# Side-chain swaps in a nanobody against a bacterial monooxygenase

A phenylalanine, the only aromatic residue of the site, sat on a helix of the target, an antibiotic biosynthesis monooxygenase from Pseudomonadota. Around it, leucines and isoleucines were interspersed with glutamines and aspartates.

Target sequence: MTHLIAIAATARAKANRSEELGAAFMALVAPSRAEPGSIVYELHRSTQDADLWMVYEVWASQEAFDAHLATAHLQAFLGRAPELVEGDIDIQPFVPLTRAP

Starting nanobody sequence: QVQLVESGGGLVQAGGSLRLSCAASGRTSSRKIVGWFRQAPGKEREIVGAILIVSTKGYYADSVRGRVTISRDYAQNTVYLQMNSLKPEDTAVYYCAAGRSLILPKALDPEDMDYWGQGTQVTVSS

All structures and outcomes here came from a prediction model, not from measurement, and real binding may differ. Residues are numbered sequentially along each chain, not by an antibody scheme.

The starting binder relied on two of its three binding loops. CDR2 lay against target Gln62, Phe65, Asp66 and Leu69 and reached the strand residues Ile91 and Pro93, while CDR3 met target Gln75 and Leu78. Each variant was made from the best design up to that point, called the working design.

## Lys32 to Gln and Leu52 to Tyr

Binder Lys32 in CDR1 grazed target Asp88, Ile89 and Ile91, and Leu52 in CDR2 rested on target Leu69. The binder was altered by swapping them to Gln and Tyr, and its predicted grip was thereby loosened. The model could not place the variant reliably, so no contacts showed whether the lost charge or the larger ring mattered. Neither swap was kept.

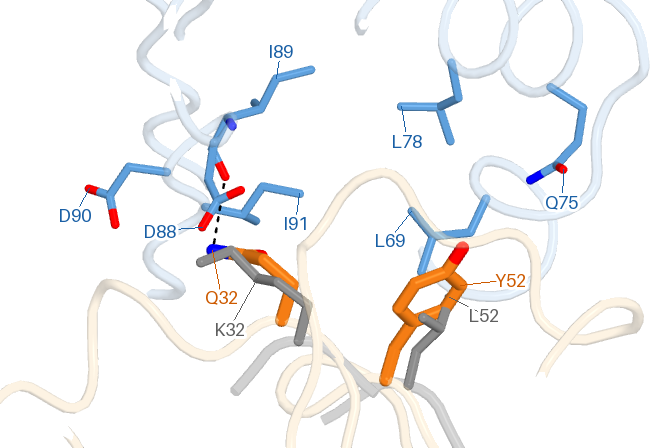
Lys32 to Gln and Leu52 to Tyr, with old side chains gray, new ones orange and target residues, including Leu69, Gln75 and Asp88, blue. Only one of the repeated predictions is pictured each time, with dashes for its possible hydrogen bonds; the text goes by what most predictions agree on, which may be fewer bonds.

## Val54 to Ala and Thr56 to Tyr

In CDR2, Val54 nestled against target Phe65, Ile91 and Pro93 and made a backbone hydrogen bond to Gln62. Binder Thr56 touched target Gln62 and hydrogen-bonded to Asp66. The model suggested that Ala54 with Tyr56 hindered recognition of the target, and the pair was dropped. No dependable pose emerged. Alanine may have underfilled the hydrophobic patch, or tyrosine may have been too long to replace threonine's hydrogen bond.

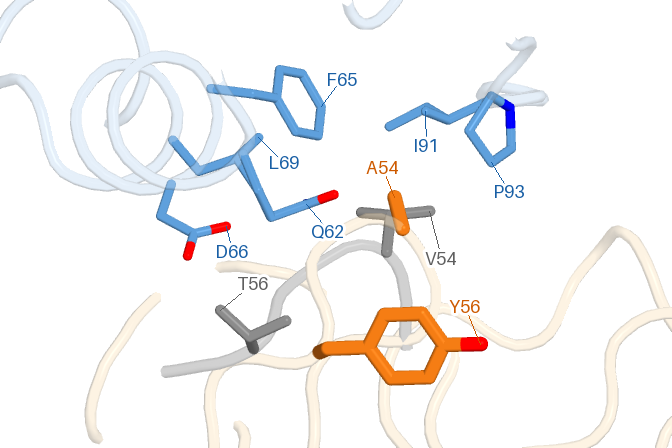
Val54 to Ala and Thr56 to Tyr beside target Gln62, Phe65, Asp66 and Ile91.

## Ser29 to Arg and Met113 to Phe

Neither Ser29 in CDR1 nor Met113 in CDR3 had a lasting contact with the target. The variant with Arg29 and Phe113 was built from the working design and was predicted to be the stronger binder. Arg29 formed a salt bridge with target Asp90 and leaned on Gln92, whereas Phe113 found no consistent partner. The new charge pair was the likelier cause, although the swaps were not tested separately. Both were carried forward.

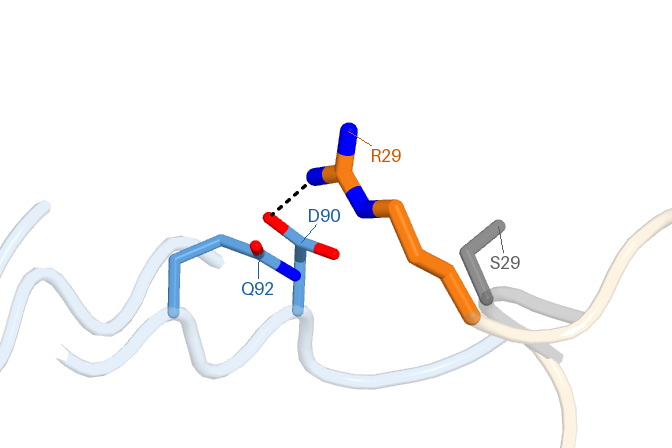
Ser29 to Arg with target Asp90 and Gln92.

## Ser55 to Tyr and Leu104 to Asn

Ser55 in CDR2 hydrogen-bonded to target Asp66. Leu104 in CDR3 lay against target Ala70 and Gln75, with a backbone hydrogen bond to the latter. Given Tyr55 and Asn104, the binder was expected to bind far worse, and the working design stood. The variant's placement was uncertain. A ring may not have fitted where serine met the aspartate, and asparagine offered less nonpolar surface than leucine.

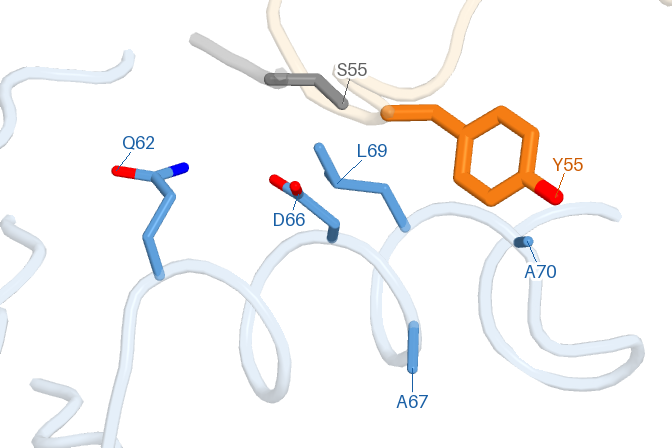
Ser55 to Tyr, overlaid on the earlier design's pose, near target Gln62, Asp66 and Leu69.

## Leu102 to Val and Leu104 to His

In CDR3, Leu102 spanned target Leu78 and Ile91, while Leu104 covered target Ala70 and Gln75. Swapping them to Val and His probably left the binder holding much less tightly, according to the model. Lacking a trustworthy pose, the reason could only be guessed: valine has a shorter reach, and histidine is more polar. Both leucines stayed.

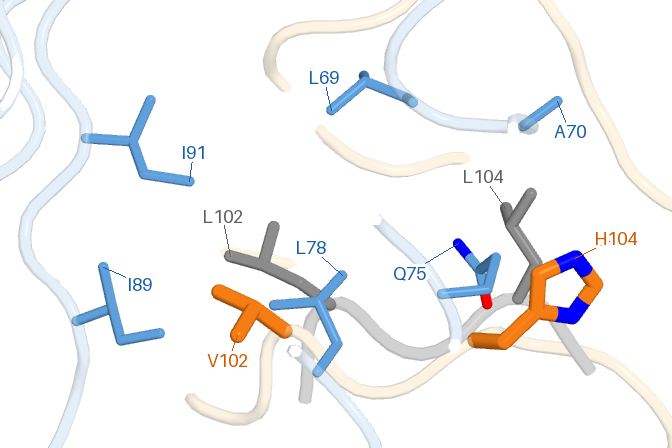
Leu102 to Val and Leu104 to His among target Ala70, Gln75, Leu78 and Ile91.

## Lys57 to Ser and Leu104 to Lys

Lys57 in CDR2 only brushed target Asp66, and binder Leu104 sat on target Ala70 and Gln75. The binder was changed to Ser57 and Lys104, and what followed for predicted binding was impairment. No clear arrangement was found. Removing a positive charge near the aspartate or putting one at a packing position could each have contributed. The variant was set aside.

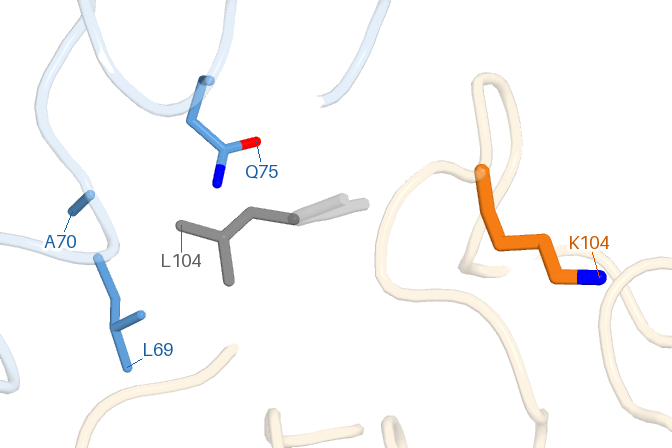
Leu104 to Lys, superimposed on the earlier design's pose, with target Leu69, Ala70 and Gln75.

## Arg29 to Ser and Ser55 to Tyr

Binder Arg29 paired with target Asp90 and touched Gln92, while binder Ser55 bonded to target Asp66. Restoring Ser29 and introducing Tyr55 greatly loosened the modelled grip, so neither was adopted. The pose was unresolved. Serine could not form the salt bridge, and tyrosine may have crowded the helix. Both variants containing Tyr55 fared badly, though each carried a second swap.

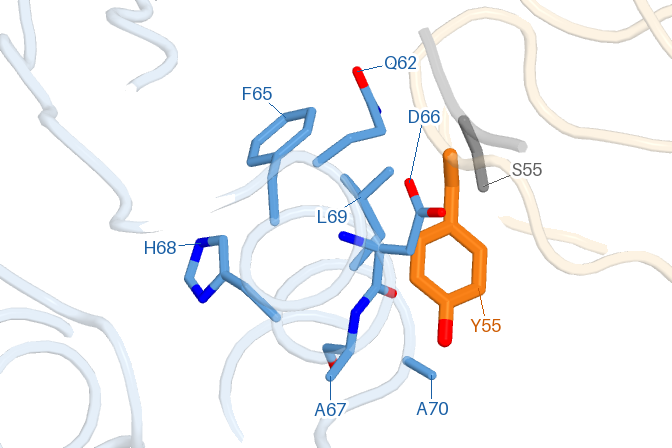
Ser55 to Tyr, placed on the earlier design's pose, alongside target Phe65, Asp66 and Ala70.

## Arg100 to Glu and Leu102 to Asn

In CDR3, Arg100 rested against target Asp88, and Leu102 against target Leu78 and Ile91. The model suggested that Glu100 with Asn102 severely hindered recognition, and it offered no reliable complex. Glutamate may have been repelled by the aspartate, while asparagine would have brought a polar amide to a hydrophobic surface. The working design was unchanged.

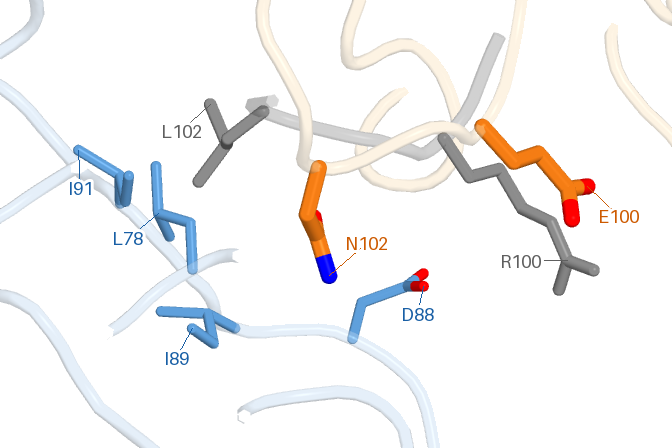
Arg100 to Glu and Leu102 to Asn near target Leu78, Asp88 and Ile91.

## Thr56 to Ala and Ile103 to Phe

Binder Thr56 touched target Gln62 and now held Asp66 through both backbone and side chain. Ile103 in CDR3 leaned on target Leu78. Built from the working design, the variant with Ala56 and Phe103 was computed to be much the weaker binder and was discarded. Its contacts could not be assigned, but loss of the threonine hydroxyl and the bulk of phenylalanine were both plausible causes.

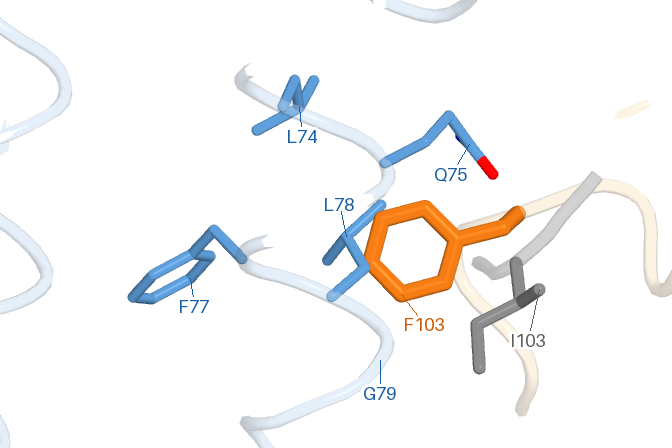
Ile103 to Phe, overlaid on the earlier design's pose, by target Gln75, Leu78 and Gly79.

## Lys32 to Gln and Leu104 to Arg

Binder Lys32 skimmed target Ile89, and binder Leu104 retained its packing on target Ala70 and Gln75 and its backbone bond. With Gln32 and Arg104, the binder was expected to bind worse. Gln32 hydrogen-bonded to target Asp90, and binder Val54 and Leu102 picked up target Pro93 and Ile89, respectively. Arg104 still touched Gln75 but lost Ala70 and the backbone bond, which may have outweighed those gains. Neither swap was retained.

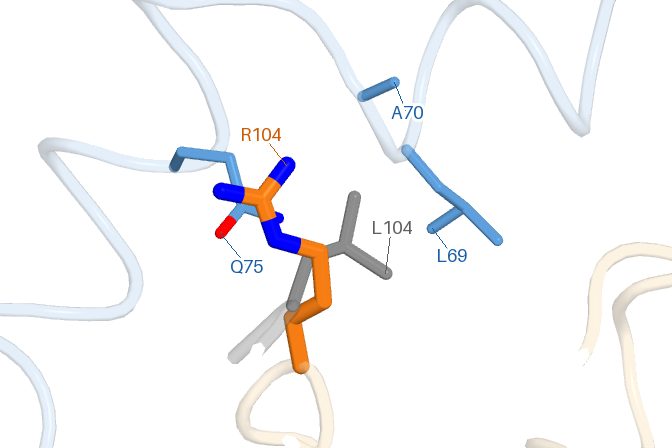
Leu104 to Arg with target Leu69, Ala70 and Gln75.

## Ile103 to Leu

Binder Ile103 contacted only target Leu78. In the prediction, swapping it to Leu left the binder holding more tightly. Leu103 kept that contact and also reached target Gly79. Moving the branch one carbon outward probably let an equally large side chain settle over the helix where glycine left room. Leu103 joined the working design.

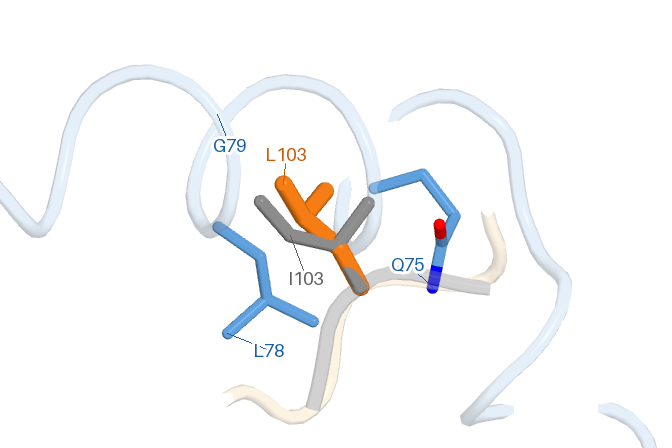
Ile103 to Leu beside target Gln75, Leu78 and Gly79.

## Leu102 to Tyr and Leu104 to Ile

Binder Leu102 still bridged target Leu78 and Ile91, and Leu104 met target Ala70 and Gln75. They were changed to Tyr and Ile, and an enhancement of computed binding followed. Both were carried forward.

Tyr102 preserved the packing, hydrogen-bonded to the backbone of target Ile91 and used its own backbone to bond to Gln75. Ile104 reproduced leucine's contacts. Binder Lys32 exchanged a hydrogen bond to the target Ile89 backbone for contact with Asp88, while binder Lys57 and Leu103 settled against target Asp66 and Gln75, respectively. Tyrosine's broad ring and polar tip seemed to suit this spot, but its contribution was not separated from that of Ile104.

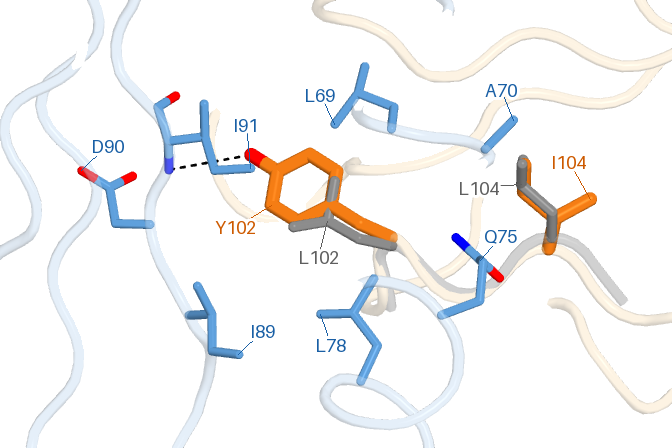
Leu102 to Tyr and Leu104 to Ile among target Ala70, Gln75, Leu78 and Ile91.

## Ile104 to Tyr

Binder Ile104 lay on target Ala70 and Gln75, its backbone bonded to the glutamine. Altering it to Tyr loosened the predicted grip. Tyr104 kept the bond but lost the packing, and binder Tyr102 lost its own backbone bond to target Gln75. The ring apparently fitted this helix surface less well than a compact aliphatic chain, so Ile104 stayed.

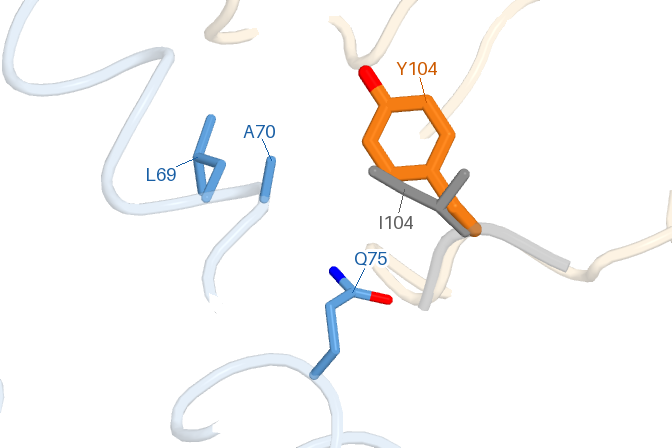
Ile104 to Tyr near target Leu69, Ala70 and Gln75.

## Leu52 to Tyr and Pro105 to Leu

Binder Leu52 rested on target Leu69, while Pro105 in CDR3 had no persistent partner. The model suggested that Tyr52 with Leu105 enhanced recognition, and both entered the working design.

Tyr52 kept target Leu69 and added a hydrogen bond to Gln75. Leu105 took over the packing on target Ala70 and Gln75 and the backbone bond, as binder Ile104 moved to target Leu78. Binder Ser101 gained a hydrogen bond to target Asp88, which Lys32 released. Binder Tyr102 gave up its hydrogen bonds but reached target Ile89. Tyr52 had earlier fared worse alongside Gln32, so its value may have depended on the accompanying swap or the remodelled CDR3.

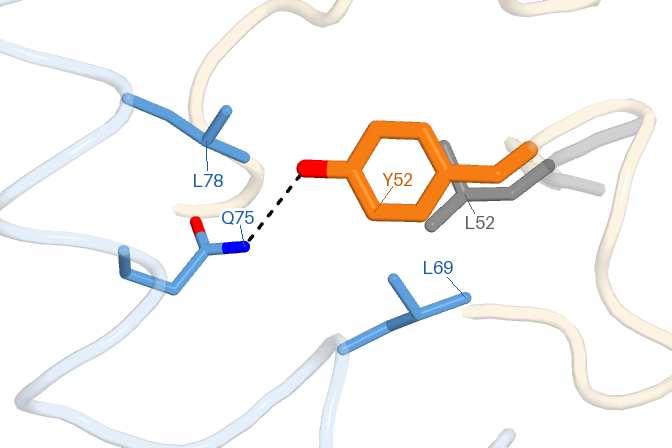
Leu52 to Tyr with target Leu69, Gln75 and Leu78.

## Lys57 to Thr and Ile104 to Arg

Binder Lys57 lay along target Asp66, and Ile104 against target Leu78. The variant built with Thr57 and Arg104 was predicted to be by far the weaker binder and was dropped. Thr57 touched target Ala70, while Arg104 met target Gln75 and Gly79 and bonded to the Gln75 backbone. Binder Tyr52 gained target Leu78, but Tyr102 lost it, and Thr56 lost its contact with target Gln62 and its backbone bond to Asp66. Disturbance of both loops was the likely cost.

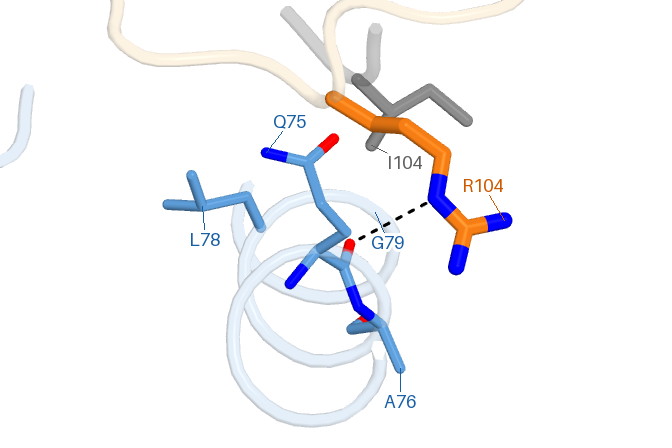
Ile104 to Arg beside target Gln75, Leu78 and Gly79.

## Tyr102 to Leu

Binder Tyr102 covered target Leu78, Ile89 and Ile91. Given leucine again, the binder was expected to bind far worse. Leu102 lost Ile89, kept the other packing and made a backbone bond to target Gln75, but the pose shifted. Binder Arg29 regained target Asp90 and Gln92, and Ser30 bonded to target Asp88. Meanwhile, binder Tyr52 parted from target Leu69 and Gln75, and Lys57 from target Asp66. The ring probably steadied an orientation that kept CDR2 seated. Tyr102 was retained.

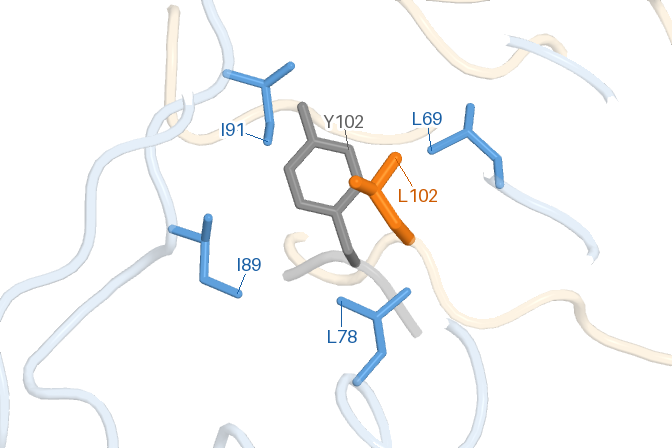
Tyr102 to Leu among target Leu69, Leu78, Ile89 and Ile91.

## The resulting design

The best design came from the Leu52 to Tyr and Pro105 to Leu variant, which also carried Arg29, Tyr102, Leu103, Ile104 and Phe113. Its predicted binding was far better than that of the start, and its interface was modelled with confidence.

Final sequence: QVQLVESGGGLVQAGGSLRLSCAASGRTRSRKIVGWFRQAPGKEREIVGAIYIVSTKGYYADSVRGRVTISRDYAQNTVYLQMNSLKPEDTAVYYCAAGRSYLILKALDPEDFDYWGQGTQVTVSS

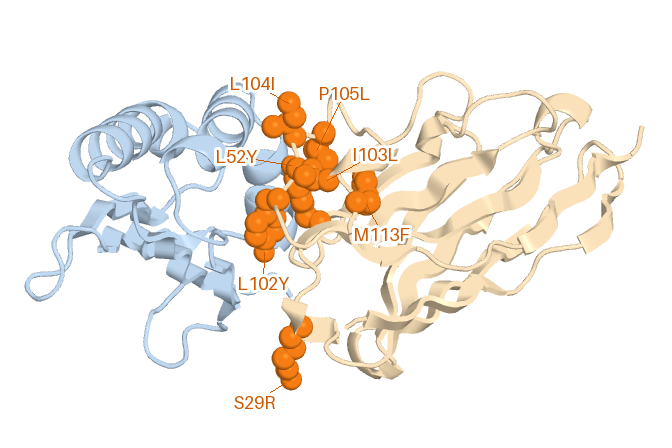
The whole final complex, with the target pale blue, the binder pale orange and side chains that differ from the start as orange spheres.

## What the predictions favored

In CDR2, the predictions favored Val54 against target Phe65 and Ile91, small hydroxyl side chains at 55 and 56 for target Asp66, and Lys57 alongside them. In the final setting, Tyr52 linked target Leu69 and Gln75.

In CDR3, they favored Ser101 by target Asp88, Tyr102 across the hydrophobic patch of target Leu78, Ile89 and Ile91, and branched aliphatic residues at 103 to 105 along the helical surface. Single swaps supported Tyr102 over Leu, Leu103 over Ile, and Ile104 over Tyr. The Arg29 salt bridge was absent from the final interface and so seemed dispensable.

The predictions disfavored polar, charged or aromatic residues at binder position 104 and smaller ones at 102. Variants that shrank Val54, put a ring at 55, replaced Thr56 or Lys57, or set an acid at 100 near target Asp88 also fared worse, although those warnings rested on paired swaps.